# Replacements in a minibinder against the metal binding domain of Ada

The target was the metal binding domain of bacterial Ada.

Target sequence: MENKSNSKLIWKLVGLNGKIYLSEIPGTIGGNKLTRIYGMLDCQVAVRAIERGGYVNNRIFFLDEKTAIAAGYRPCAACMPEQYAIWKQKS

Starting binder sequence: QNENEISAEEERMIRKLAEALEEALVAKGKKRKKLEKKALSMVKQFATKMKSKAALKFLLEVYESMPINPILRRQGTKIIRARLAQ

Structure prediction before any mutation:
């Protein structure tokens, strides 16, 4: 989008109900809406997948981990292994 | 099934494959190789069961994008693409 020269930076985030909203605050958690996985923004598995053309149409962002969990996403096994182990035991 | 519609069962298959691939990627050595081969076996099973081209396209996106062994990645990609061509 070419309109940033005259406007605030705006981020599309996914909320507690899974709906997209516009935020002046960037998200801290990334997600893939196809796989329902959330993780760190710098997750190496996610970064490598994005480089291969994955996530391009499915990359989403959450304000925080609580929001991702409420939206029904599970933690990434690679970058959040302790959270993944807890999730795995509950399922 | 429509191009943009996938069933709940097909969504579950896609999420199961993603989980299996992630577990493979965090494993090392012989265990990683076994888990990567298990993921390929899952691709074979799921691609056969999927009826929707949308589900097959999503399965391909998940499998092809993961940084697993390139030989196995190419094998599974070929299987999914053959189903898409039908």

All structures and binding outcomes described here came from computation rather than experiment.

## 1. E23M and R73Q

In the starting design, the first incumbent, E23 on helix 1 hydrogen-bonded to target Y84 and formed a salt bridge with target K88. Binder R73, on helix 4, lay near the like-charged target R52. With E23M and R73Q, the predicted grip loosened greatly, and no reliable binding pose emerged. Losing the salt bridge may have outweighed any relief of repulsion, although the two replacements were not separated.

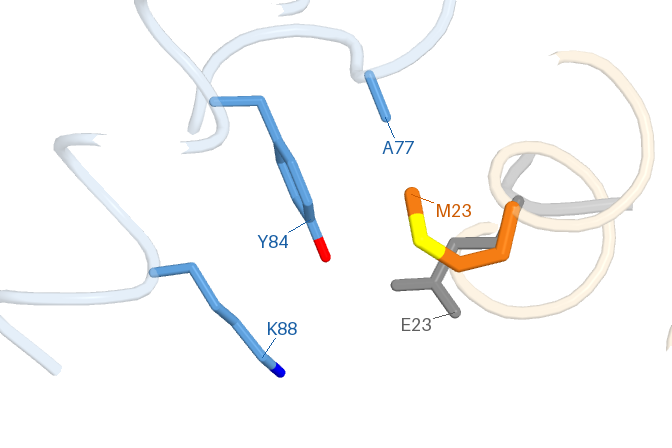
E23M near target A77, Y84 and K88, with the old side chain gray, the new one orange and target residues blue. Dashes in these pictures mark polar contacts in a single prediction; the discussion ignores those that don't recur across predictions.

## 2. E22Q

Binder E22, on helix 1, formed a salt bridge with target R74, lay against target C76 and A77, and hydrogen-bonded to the latter's backbone. E22Q was predicted to be a setback. The glutamine kept the hydrogen bond and touched target I37, A77 and Y84. Its lack of charge was the likely cost, even though binder E19 took over the pairing with target R74.

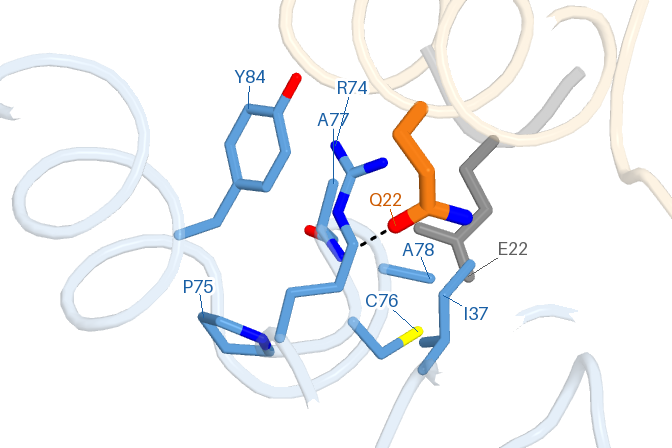
E22Q among target I37, R74, P75, C76, A77, A78 and Y84.

## 3. S65P and M66Q

In the binder loop after helix 3, S65 touched target A49 and M66 touched target V45. Together, S65P and M66Q had a roughly neutral influence on predicted binding and were not kept. The proline met target V45, R48 and A49, with a backbone hydrogen bond to R48, while the glutamine only grazed V45. A gain and a loss may have cancelled.

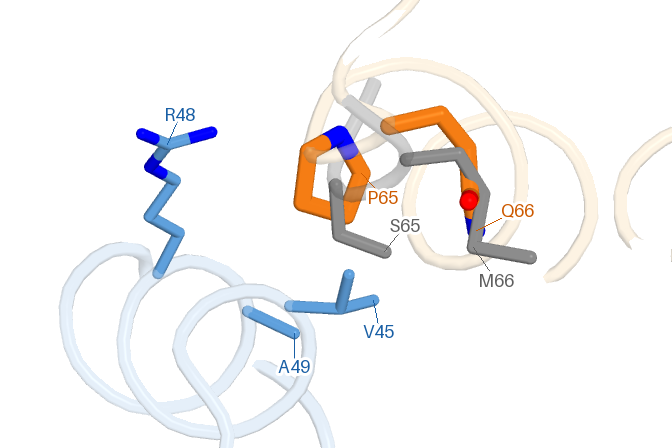
S65P and M66Q near target V45, R48 and A49, with the old binder superposed on the new pose.

## 4. E22R

E22R reversed the binder charge that paired with target R74. Of the incumbent and this mutant, the better predicted binder was by far the incumbent. The mutant could not be placed with confidence, plausibly because one arginine now faced another.

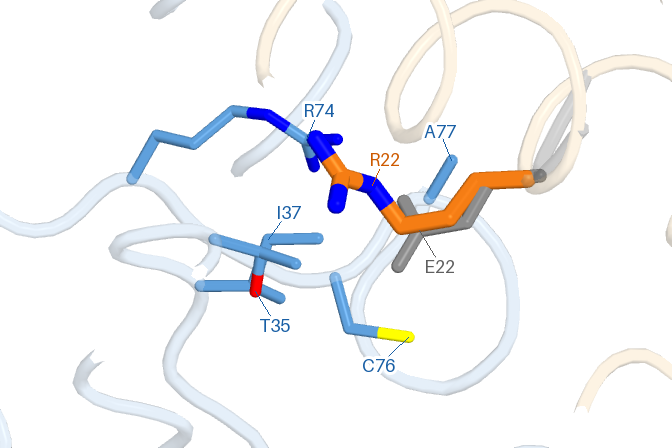
E22R superposed on the earlier pose, near target T35, I37, R74, C76 and A77.

## 5. S65E

S65E put an acid in place of the binder loop serine that rested on target A49. The modelled grip loosened sharply, leaving no dependable pose. A long, charged side chain may have fitted poorly against this small nonpolar residue, despite the target arginines nearby.

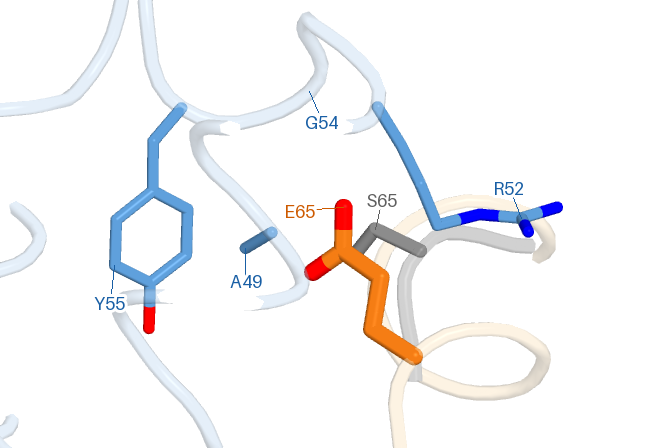
S65E beside target A49, R52, G54 and Y55.

## 6. E61S and P67T

Binder E61, on helix 3, hydrogen-bonded to target N58, and loop residue P67 lay against target R48. E61S with P67T was computed to be a large setback, and the complex became uncertain. Serine may have been too short for the hydrogen bond, or the loop too flexible without its proline.

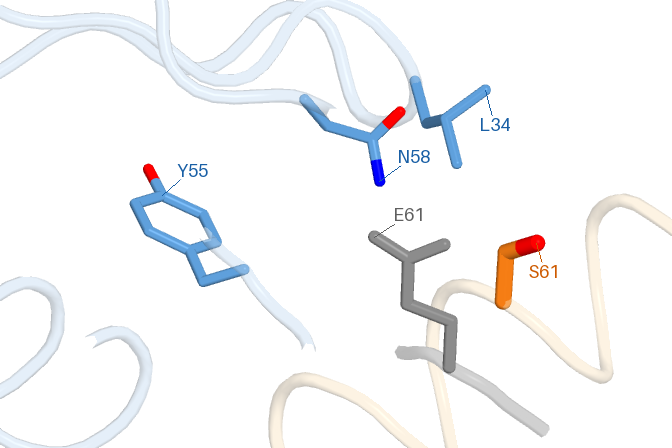
E61S near target L34, Y55 and N58.

## 7. E19Q and E23A

On binder helix 1, E19 and E23 each hydrogen-bonded to target Y84 and formed a salt bridge with target K88. E19Q and E23A together strongly disfavored predicted binding. No convincing pose remained, perhaps because the target lysine had lost both acidic partners.

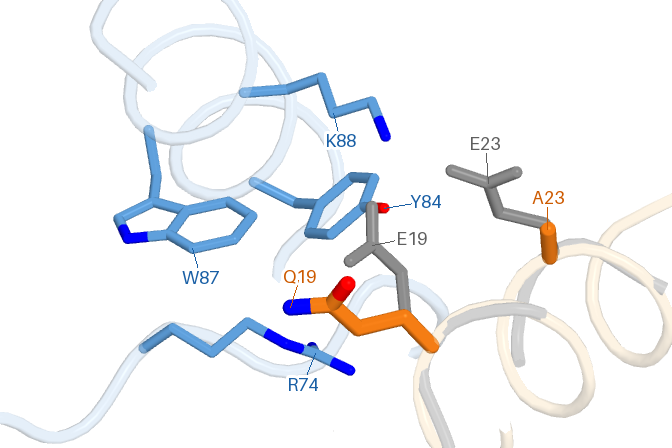
E19Q and E23A superposed on the earlier pose, near target R74, Y84, W87 and K88.

## 8. R15I

Binder R15, on helix 1, lay across target T35 and R36. Between the incumbent and the R15I mutant, the prediction heavily favored the incumbent. The mutant had no well-defined pose. A short, branched hydrophobe probably suited this polar surface less than a long, flexible arginine.

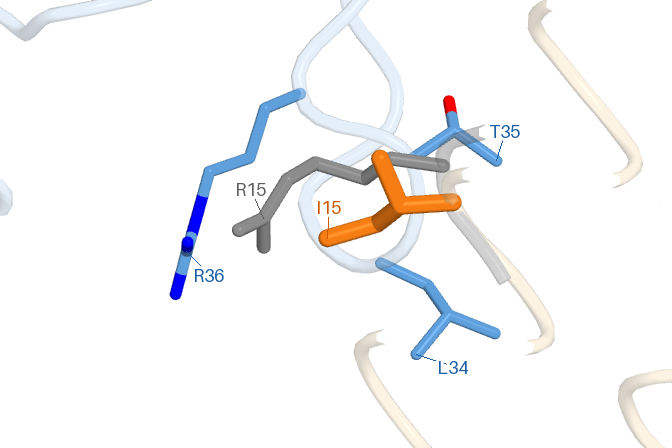
R15I beside target L34, T35 and R36.

## 9. E61F and R73H

E61F replaced the binder's hydrogen-bond partner for target N58, and R73H replaced the arginine near target R52. The expected grip loosened greatly, and no pose could be trusted. Trading a polar contact for a bulky ring was a possible cause, but the histidine could also have contributed.

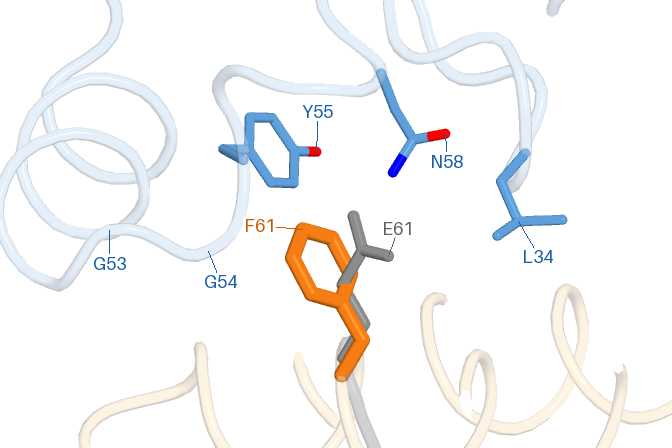
E61F among target L34, G53, G54, Y55 and N58.

## 10. V62R

Binder V62, on helix 3, made only glancing contact with target L34 and T35. V62R was a predicted setback. The arginine merely brushed target I37, V45 and Y55, while binder E23 lost its hydrogen bond to target Y84. The replacement apparently added bulk and charge without finding a partner.

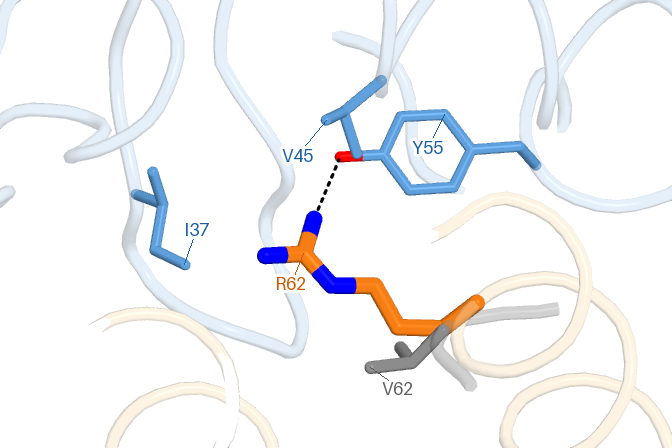
V62R near target I37, V45 and Y55, with the old binder superposed on the new pose.

## 11. E61R and E64H

On binder helix 3, E61 bonded to target N58, and E64 just reached target R52. E61R with E64H strongly disfavored modelled binding and gave no reliable pose. Removing two acids and adding an arginine probably made the helix a poor match for this basic surface.

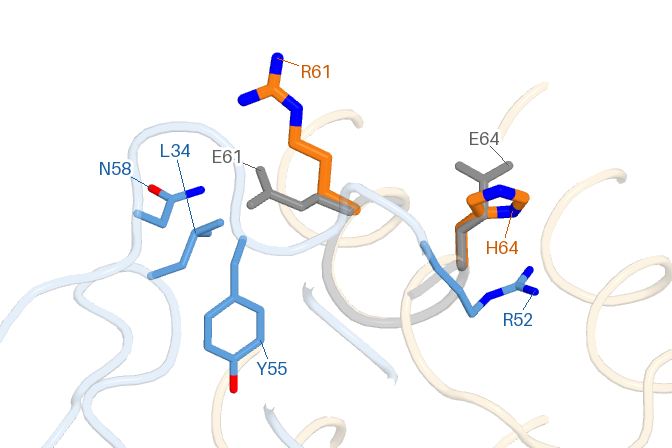
E61R and E64H near target L34, R52, Y55 and N58.

## 12. E22D and M66Q

E22D shortened the binder acid that contacted target R74, C76 and A77, while M66Q replaced the methionine on target V45. Of the two designs, the mutant was by far the better predicted binder, and it became the incumbent.

The aspartate kept the salt bridge and sat against target R74, A77 and Y84, whereas the glutamine hardly touched target V45. Elsewhere, binder E11 and R15 gained contacts with target L34, although binder E19 and E23 lost their hydrogen bonds to target Y84. The shorter acid may have seated helix 1 more favorably. The neutral result of mutant 3, which shared M66Q, pointed toward E22D, but neither replacement was tested alone.

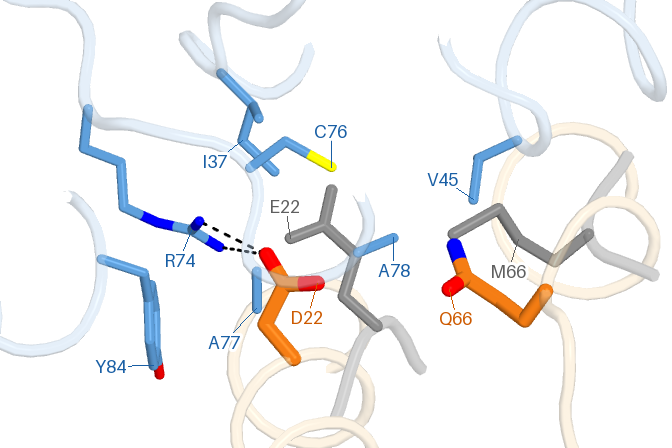
E22D and M66Q with target I37, V45, R74, C76, A77, A78 and Y84.

## 13. A18T

Binder A18, on helix 1, rested against target T35. With A18T, the predicted grip neither tightened nor loosened appreciably, and the incumbent stood. The threonine added contact with target I37 and a backbone hydrogen bond to target R74, and binder E19 gained salt bridges to target R74 and K88. These contacts did not explain the lack of benefit.

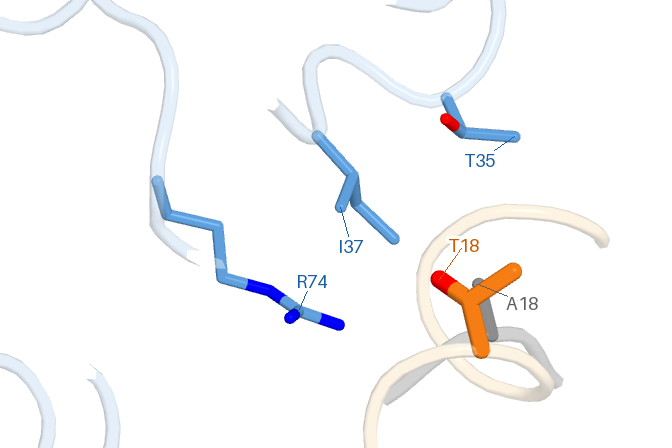
A18T beside target T35, I37 and R74.

## 14. D22Y and R81E

Binder D22 paired with target R74, while R81 on helix 4 lay near the like-charged target R52. D22Y with R81E was expected to be a major setback, with no credible pose. A large ring in place of the acid was the likelier cause, given mutants 2 and 4, though R81E could not be excluded.

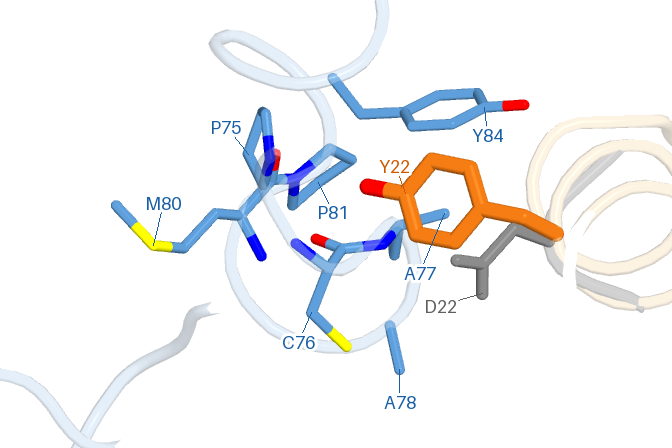
D22Y superposed on the earlier pose, near target P75, C76, A77, A78, M80, P81 and Y84.

## 15. R15W

In the incumbent, R15 hydrogen-bonded to the backbone of target L34 and lay on target T35 and R36, despite the latter's like charge. R15W strongly disfavored predicted binding. Tryptophan kept the hydrogen bond and the packing and removed the repulsion, so the contacts left this result unexplained.

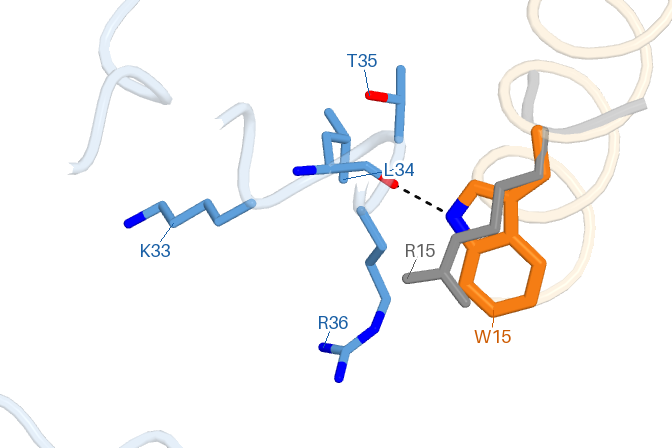
R15W beside target K33, L34, T35 and R36.

## 16. E11D and F58H

Binder E11 on helix 1 and F58 on helix 3 both touched target L34, and F58 also met target N58. Of the incumbent and the mutant carrying E11D and F58H, the better modelled binder was the incumbent. The aspartate formed a salt bridge with target R36 and the histidine stayed on target L34, but the pose shifted and binder R15 lost its hydrogen bond. Poorer nonpolar cover of the leucine, from either replacement, may have been responsible.

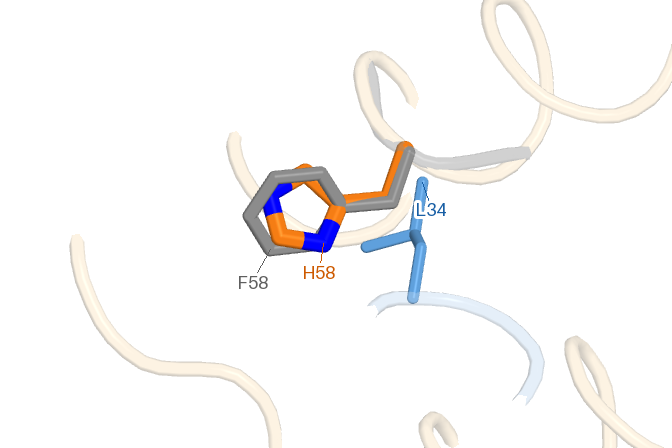
F58H beside target L34, with the old binder superposed on the new pose.

## 17. S65P

In the incumbent's loop, S65 touched target V45 and A49. With S65P, the predicted grip tightened, and the mutant became the incumbent. The proline kept both contacts and added packing and a backbone hydrogen bond with target R48. Its ring probably suited this small nonpolar patch and steadied the loop. Unlike in mutant 3, both designs already carried Q66, so the comparison isolated the proline.

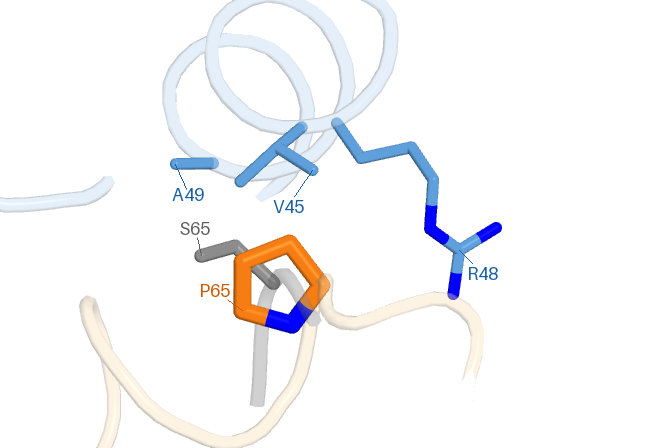
S65P against target V45, R48 and A49.

## What the target favored

The best design carried E22D, S65P and M66Q, and was predicted to bind far better than the start, in a confidently modelled complex.

Final binder sequence: QNENEISAEEERMIRKLAEALDEALVAKGKKRKKLEKKALSMVKQFATKMKSKAALKFLLEVYEPQPINPILRRQGTKIIRARLAQ

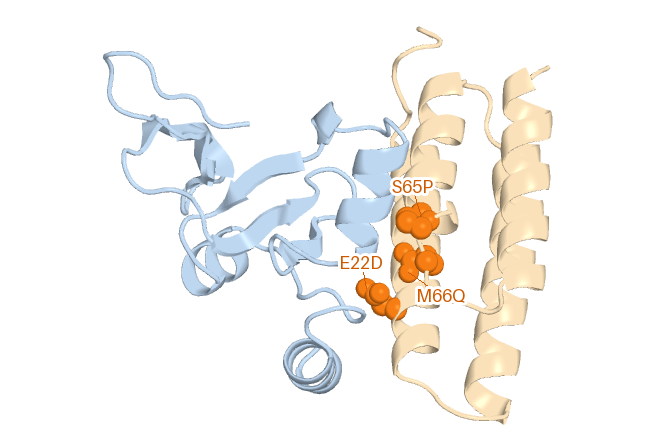
The final complex, with the target pale blue, the binder pale orange and the side chains that differ from the start as orange spheres.

The predictions favored an acid at binder position 22 facing target R74, with aspartate in the best designs. They also favored proline at binder position 65, against target V45, R48 and A49, and arginine at position 15, across target L34, T35 and R36. The best design surrounded target L34 with binder I6, E11, I14 and F58, and paired binder E23 and E64 with target K88 and R52, respectively. Support for keeping F58 and the acids at binder positions 11, 23, 61 and 64 was less direct, because they were only replaced in double mutants. Binder position 18 tolerated threonine, and position 66 accommodated glutamine.

On the binder, the predictions disfavored a neutral or positive residue at 22, isoleucine or tryptophan at 15, arginine at 62 and glutamate at 65. Overall, they favored acids placed where they could pair with the target's basic side chains, supported by compact nonpolar contacts.